A nanobody against an EfeO-type cupredoxin-like domain

Our target comes from an EfeO-type cupredoxin-like domain-containing protein of Pseudomonadota: MRWLLAAVLLAWSAAAAADMPTFTLTFKPDGTFEPARLEVPAGRFKIELINESNEPVEFESLPLRKEKVLGPGVKSFVVITISRPGEYPFFDDFHQQVRGTLVVKPE

Our starting binder is a nanobody of 116 residues: QLQLVESGGGLVQAGGSLRLSCTASGSMYGPGWFRQGPGKEREFVAVIGSSGSSTYYVDSVKGRFTISRDNAKNTLYLQMNSLKSEDTAVYYCAARASRDDGRRYWGKGTRVTVSS

Predicted starting complex, target first:
Amino acid sequence: MRWLLAAVLLAWSAAAAADMPTFTLTFKPDGTFEPARLEVPAGRFKIELINESNEPVEFESLPLRKEKVLGPGVKSFVVITISRPGEYPFFDDFHQQVRGTLVVKPE
Amino acid sequence: QLQLVESGGGLVQAGGSLRLSCTASGSMYGPGWFRQGPGKEREFVAVIGSSGSSTYYVDSVKGRFTISRDNAKNTLYLQMNSLKSEDTAVYYCAARASRDDGRRYWGKGTRVTVSS
């Protein structure tokens, strides 16, 4: 009985993590984002952040209230929950500002 | 233009603590702490996001150093605990003056010497 309950809880946690839509945003050495327009579904999703540069970088979006700094050459992520479709700007405060856009689609 | 003035450096025994401050003449964008040890290239130490909630540290200082900022005072801090001789360096503050300014401004640095 006790082991079955633990197994069920772990299975639900693992399944939930594995099912989250995941997208990739790369900080290029030239200070640009790839892609500059990132299309995602409304709901809950993960963006994997990859810093290919040798300098610190940042994903920041004021309307989404998300901010994540990364060290040189590292990977990180943000989890975003957003129900309203639309275009949400993001930028990097550590370099000359290059605007990227998170395009949130219905459903 | 952005003026940055570091303070708080000094001589301290290994295992001790120091708190560095960087006072800016205006708002800081992309601020961080960097250091240059004797005979070494300058390396990043810690960086902090605009709200103060997101931080990143070089591996050699994780768990020992804490970066913070007070945006109302245009001030950046570095709390340095459990100092080691390897932390001996001139510590620099750097930041941009605005989101539209690609130039990074640097302070003159503050010297930290950790004796064993």

The site offers acidic residues, Glu55, Glu60, Glu67 and Asp93, alongside nonpolar ones, including Pro56, Val69, Leu70 and Phe94. The binder's Ser50, Ser51 and Ser54 hydrogen-bond to the target strand carrying Glu67 and Val69, its Phe44 and Val47 cover nonpolar surface, and its arginines reach the loops.

Numbering runs sequentially along each chain, without an antibody scheme. Every structure and outcome here is computed, with nothing measured at the bench. Each mutant is built on and compared with the current lead, initially the starting design, and replacements are always in the binder.

We begin with tyrosine in place of Arg99. Predicted affinity stands far below that of the current lead. The arginine forms salt bridges with the target's Glu60 and Asp93 and rests against Phe91, whereas the mutant cannot be placed reliably. Positive charge may matter near this acidic patch.

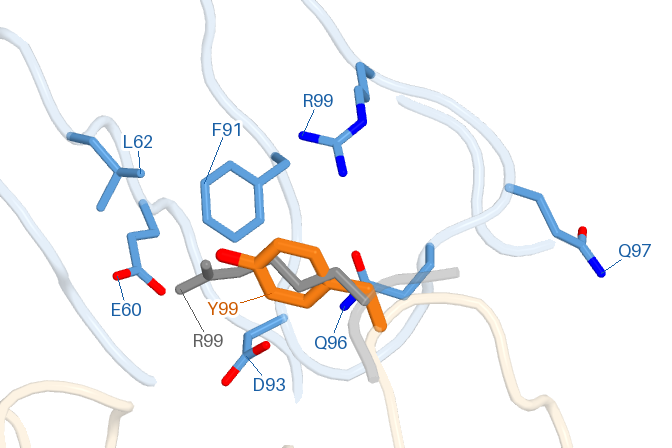
Tyrosine in place of Arg99 near target Glu60, Phe91 and Asp93, with the old side chain gray, the new one orange and target residues blue. Here and below, any dashes link polar atoms that lie close in one sampled model; the text follows the consensus of the predictions, so the two can differ.

With histidine in place of Tyr29 and glycine in place of Ser54, the binder is predicted to show a large loss in affinity. Tyr29 only grazes the target's Asp93, but Ser54 lies against Glu67 and Lys68 and hydrogen-bonds to the Val69 backbone. No dependable complex emerges. Glycine lacks serine's hydroxyl, although either replacement could be responsible.

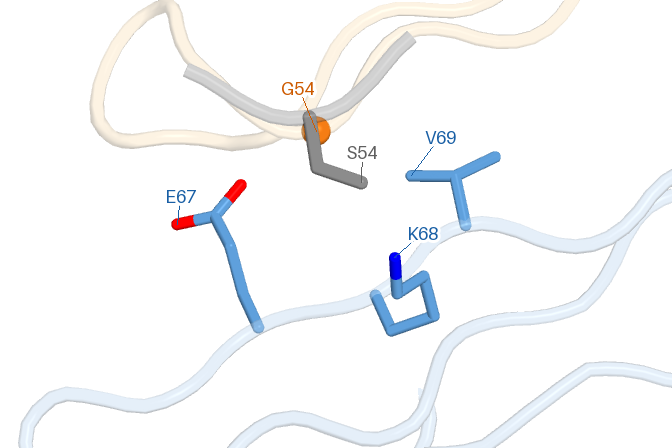
Glycine in place of Ser54, beside target Glu67, Lys68 and Val69.

The binder bearing aspartate in place of Ser50 and threonine in place of Tyr56 is modelled to engage the target far less tightly than the lead does. Ser50 hydrogen-bonds to the target's Glu60 and Glu67, while Tyr56 covers Leu70, Gly71 and Val74. The mutant's placement is uncertain. Repulsion between aspartate and the glutamates is plausible, but we cannot separate it from threonine's effect.

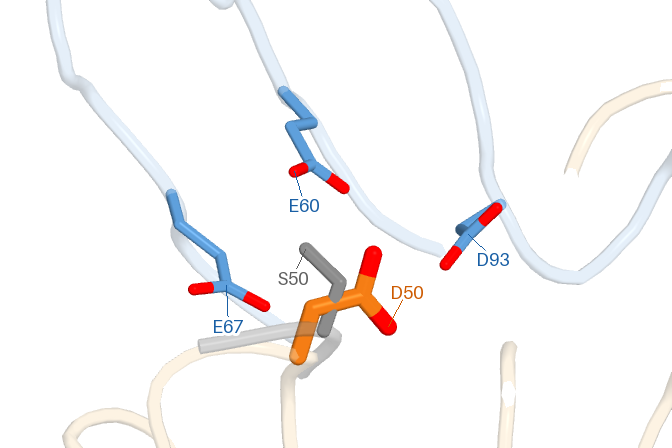
Aspartate in place of Ser50, with target Glu60, Glu67 and Asp93.

Now take arginine in place of Ser53 and tyrosine in place of Arg103. From what the model says, the pair likely diminishes binding greatly. Ser53 merely brushes the target's Glu67, Arg103 has no lasting partner, and the mutant finds no convincing pose. The contacts leave this loss unexplained.

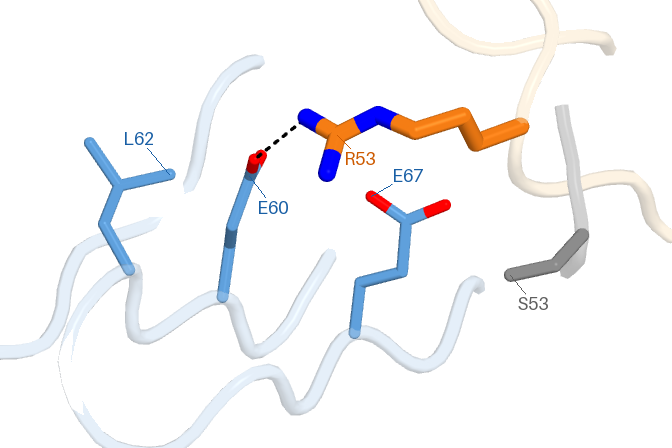
Arginine in place of Ser53, near target Glu60, Leu62 and Glu67.

There is reason to expect that aspartate in place of Arg96 makes binding much weaker. The arginine leans on the target's loop residues Phe94 and His95; with aspartate, no reliable arrangement is found. A carboxylate probably suits neither the aromatic ring nor the nearby Asp93.

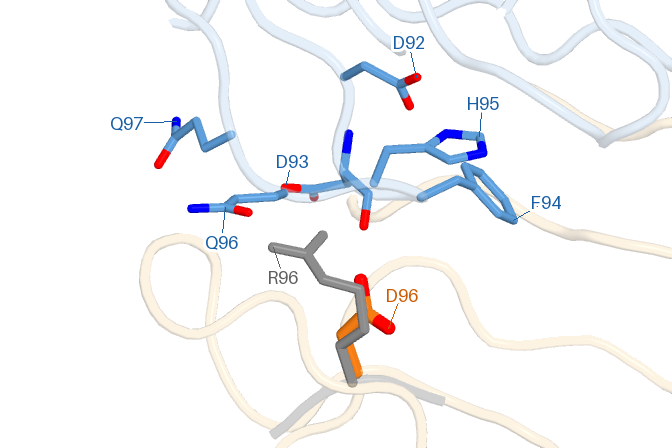
Aspartate in place of Arg96, overlaid on the lead's pose beside target Asp93, Phe94 and His95.

With asparagine in place of Gly49 and tyrosine in place of Ser50, computed affinity stands below the lead's. Where glycine hardly reaches the target, asparagine hydrogen-bonds to Glu58 and Glu67 and meets Val69 and Phe94. But Tyr50 keeps none of serine's bonds, and the binder's Ser51 loses its backbone bond to Glu67. The new contacts apparently cannot repay those losses.

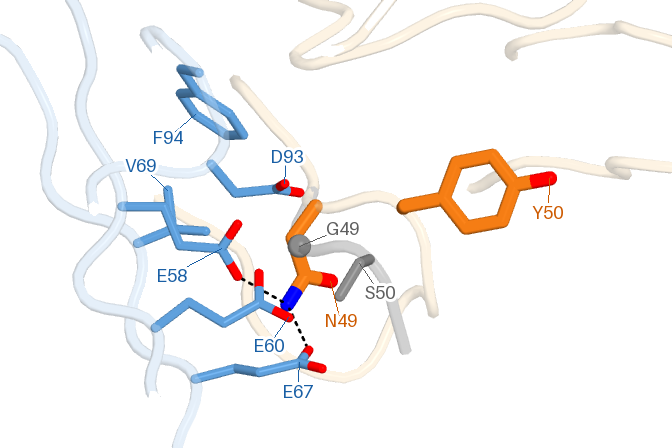
Asparagine in place of Gly49 and tyrosine in place of Ser50, with target Glu58, Glu60 and Glu67.

Given isoleucine in place of Ser50 and tryptophan in place of Arg99, the binder shows a predicted loss in affinity. Its pose shifts: Ile50 meets the target's Asp93 and Gln96, while Trp99 meets Gln97 and the target's own Arg99. Serine's bonds to the glutamates and arginine's salt bridges are gone, suggesting that these bulky groups serve the acidic surface poorly.

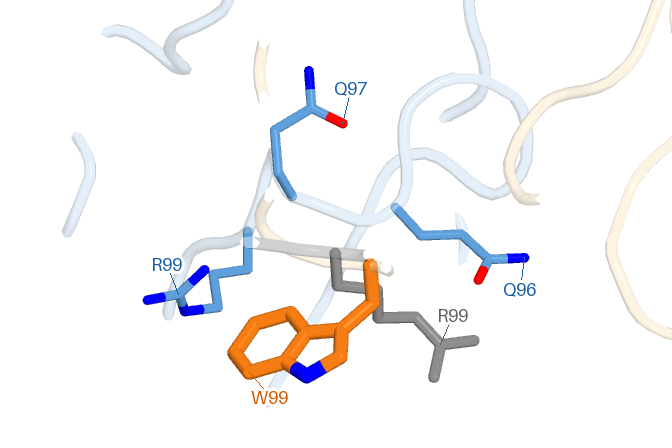
Tryptophan in place of binder Arg99, with the lead overlaid on the mutant's pose near target Gln96, Gln97 and Arg99.

The mutant with aspartate in place of Gly30 and threonine in place of Ser54 is expected to hold the target far less tightly. It has no trustworthy pose. Gly30 lightly touches the target's Asp93 and Phe94, so aspartate might be repelled. Threonine keeps a hydroxyl, but its methyl group might crowd the strand at Val69. Either could account for the loss.

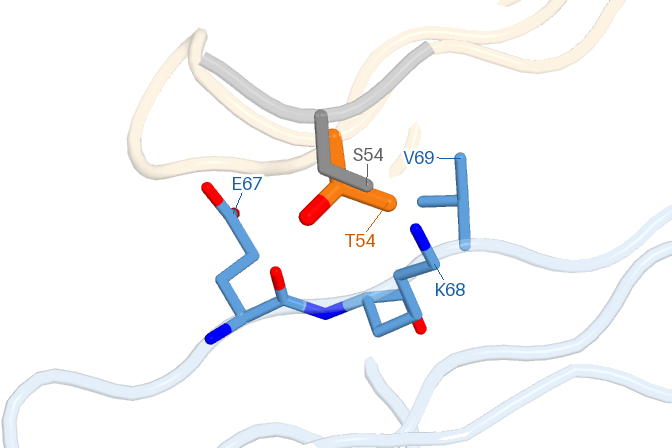
Threonine in place of Ser54, overlaid on the lead's pose beside target Glu67, Lys68 and Val69.

According to the model, glutamine in place of Arg99 likely diminishes binding. Glutamine still rests on the target's Phe91, but cannot form the salt bridges to Glu60 and Asp93. A long polar side chain thus seems insufficient, which again points to charge.

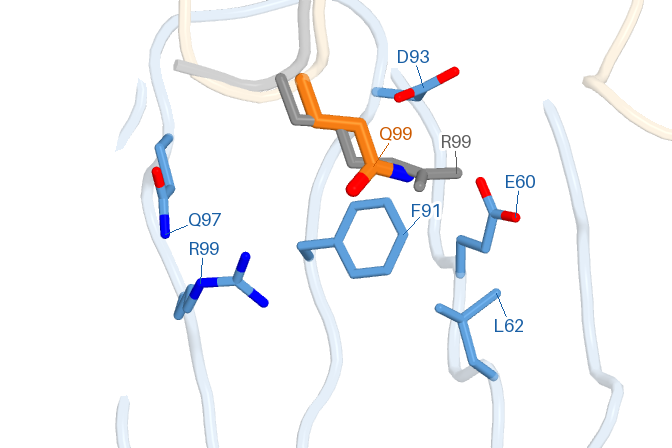
Glutamine in place of Arg99, near target Glu60, Phe91 and Asp93.

We can expect tyrosine in place of Arg96 to make binding neither appreciably stronger nor weaker. Tyrosine stays against the target's Phe94, hydrogen-bonds to its backbone, and trades His95 for Gln96. Here, positive charge appears dispensable. The lead keeps its arginine.

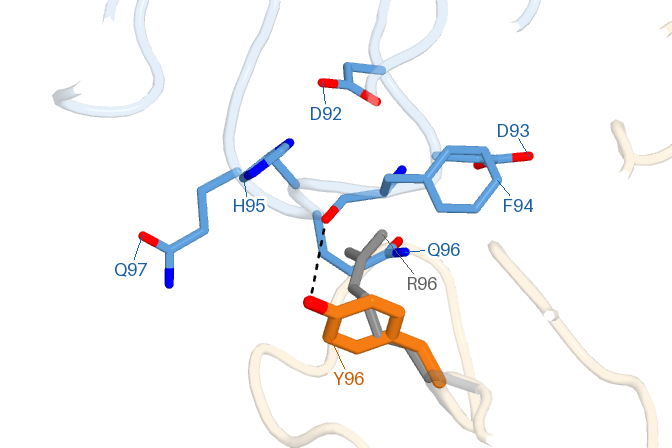
Tyrosine in place of Arg96, with target Phe94, His95 and Gln96.

With serine in place of Tyr56 and leucine in place of Arg96, predicted affinity stands above the lead's, and both are carried forward. Serine gives up the target's Val74, sits against Val69 and Leu70, and hydrogen-bonds to the Gly71 backbone. Leucine leaves His95 but offers Phe94 a nonpolar partner. Elsewhere, binder Phe34 reaches target Pro56, while binder Ser50 releases Glu60. The fit may be closer, though neither replacement can take sole credit.

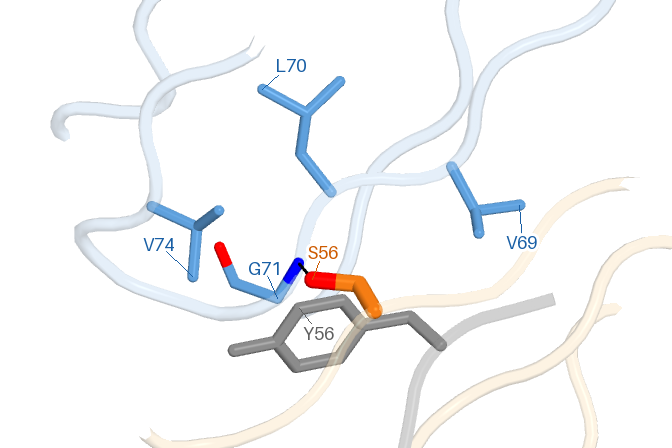
Serine in place of Tyr56, beside target Val69, Leu70, Gly71 and Val74.

With tryptophan in place of Ser53, the binder is predicted to show roughly the same affinity as the current lead. Neither residue contacts the target steadily in this background, so the ring seems to have little to do. Serine stays.

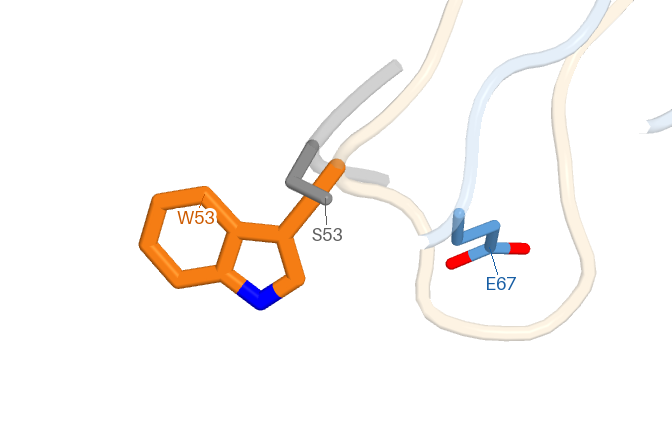
Tryptophan in place of Ser53, with target Glu67.

The binder bearing arginine in place of Leu96 and proline in place of Arg99 is modelled to engage less tightly. Where leucine lies against the target's Phe94, arginine hydrogen-bonds to that residue's backbone and to His95. Proline makes a backbone bond with Gln96 but gives up the Asp93 salt bridge. The added hydrogen bonds apparently fail to offset the lost packing or charge.

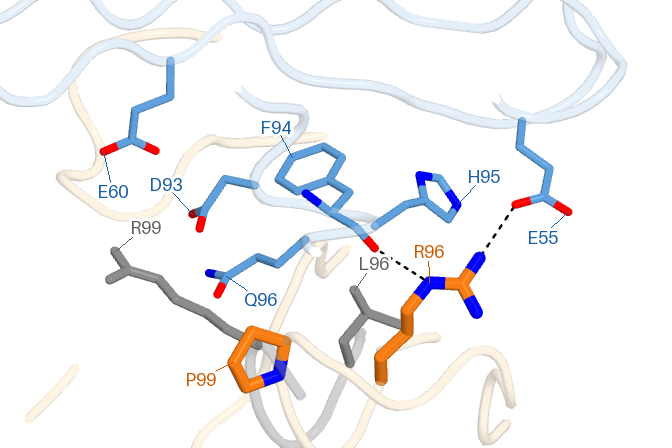
Arginine in place of Leu96 and proline in place of Arg99, with target Asp93, Phe94, His95 and Gln96.

By the model's account, isoleucine in place of Arg104 likely weakens binding sharply. In the current lead, arginine only skims the target's Pro56, and isoleucine holds no stable contact. Binder Ser54 and Arg99 also stop packing against Lys68 and Gln96, respectively. The local contacts hardly explain so large a loss, but Arg104 pairs with target Glu55 in the starting design, so its charge may contribute.

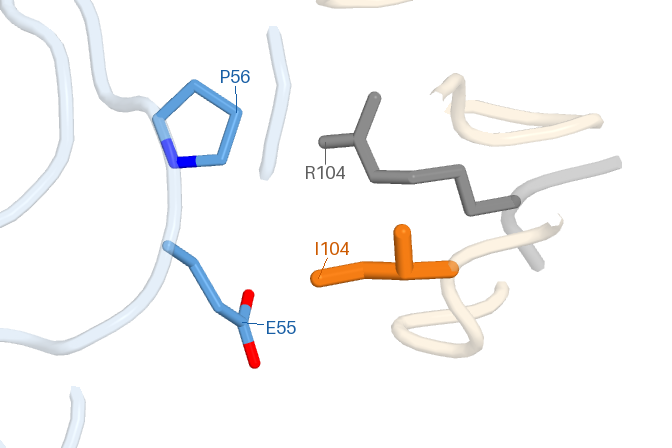
Isoleucine in place of Arg104, near target Glu55 and Pro56.

There is reason to expect that glycine in place of Tyr29, together with lysine in place of Arg99, makes binding stronger. This becomes the current lead. Gly29 brushes the target's Asp93 and Gln96 where tyrosine has no steady contact, while lysine lets go of both. The binder's Gly30 gains a backbone bond to Asp93, and its Ser50 regains Glu60. Perhaps glycine lets the loop settle while lysine preserves a longer-range attraction, but neither is tested alone.

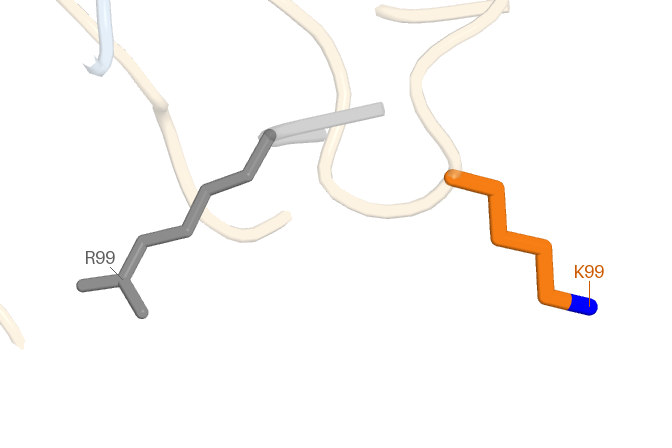
Lysine in place of Arg99, with the earlier binder overlaid on the mutant's pose and no target residue near enough to draw.

With tryptophan in place of Ile48 and asparagine in place of Gly49, computed affinity falls far below the lead's. Both original residues just touch the target's Val69, and Gly49 also skirts Glu58 and Glu67. The mutant cannot be positioned with confidence. Added bulk could disturb the neighbouring serines that grip the strand.

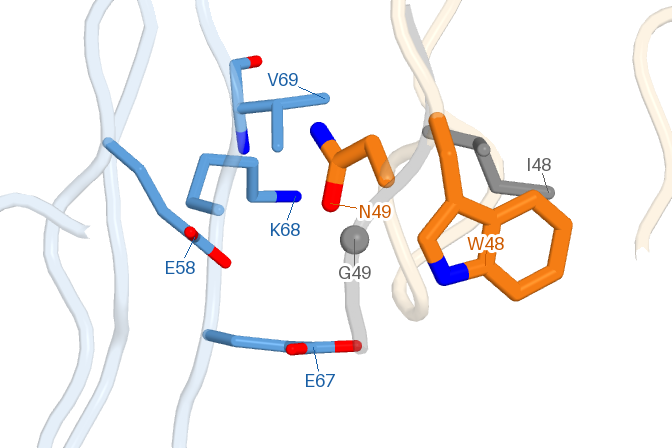
Tryptophan in place of Ile48 and asparagine in place of Gly49, overlaid on the lead's pose near target Glu58, Glu67 and Val69.

Tyrosine in place of Asp100 leaves predicted affinity about level with the lead's. Aspartate scarcely reaches the target's Gln97, whereas tyrosine lies against Gln96 and Gln97. Covering these flexible polar side chains seems to bring little, and aspartate is retained.

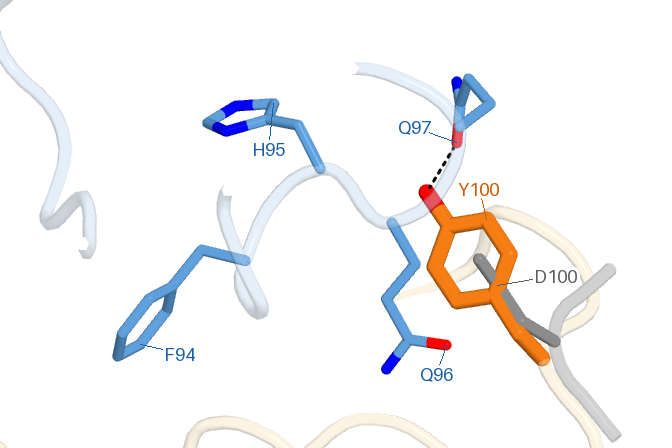
Tyrosine in place of Asp100, beside target Gln96 and Gln97.

The binder bearing leucine in place of Pro31 is predicted to engage the target more tightly, and it takes the lead. Proline grazes the target's Phe94, and leucine has no persistent contact, so the benefit is probably indirect, perhaps through a freer backbone. Binder Leu96 now reaches target Pro56, although the bonds from binder Gly30 to Asp93 and Ser50 to Glu60 disappear, as does Ser54's packing against Glu67.

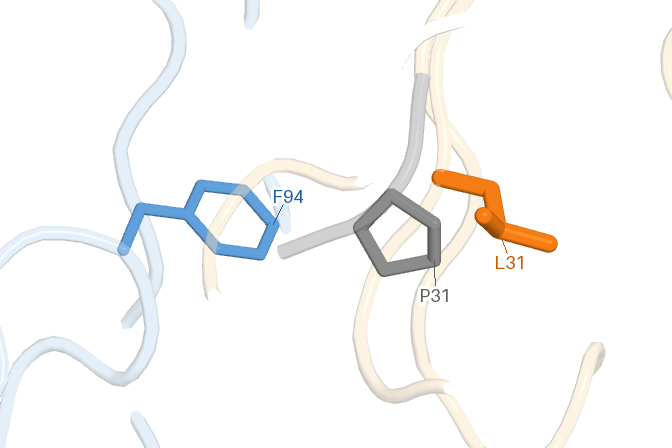
Leucine in place of Pro31, with target Phe94.

That mutant is our best overall, with a confidently modelled interface and predicted binding far stronger than at the start. It carries Gly29, Leu31, Ser56, Leu96 and Lys99: QLQLVESGGGLVQAGGSLRLSCTASGSMGGLGWFRQGPGKEREFVAVIGSSGSSTSYVDSVKGRFTISRDNAKNTLYLQMNSLKSEDTAVYYCAALASKDDGRRYWGKGTRVTVSS

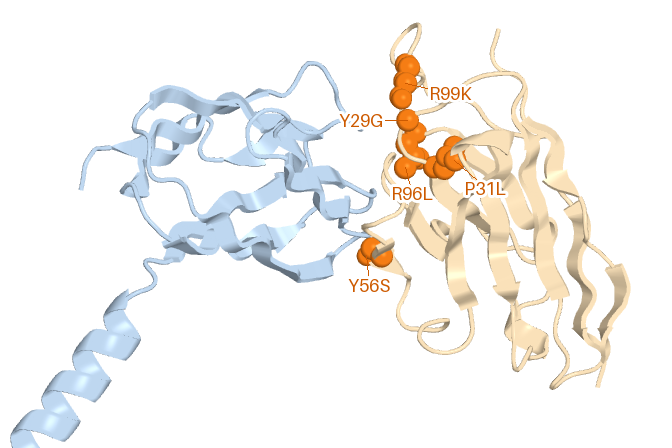
The final complex, with the target pale blue, the binder pale orange and side chains that differ from the start as orange spheres.

So what does this target want? The predictions favor small hydrogen-bonding residues along its strand: the binder's Ser50 and Ser51 on Glu67, Ser54 on the Val69 backbone, and Ser56 on the Gly71 backbone just beyond. They also favor nonpolar cover around the target's Pro56 and Phe94, supplied by the binder's Phe34, Phe44, Val47, Leu96 and Ala97.

Positive charge is favored at binder position 104, where arginine pairs with target Glu55, and at 99, even without a steady salt bridge. Leu31 is preferred to proline despite having no lasting contact, and Gly29 does well in company with Lys99.

The predictions argue against aspartate at binder position 96 and uncharged residues at 99 or 104. Less certainly, because those replacements come in pairs, they argue against acids at 30 or 50, extra bulk at 48 through 50, and any change to Ser54.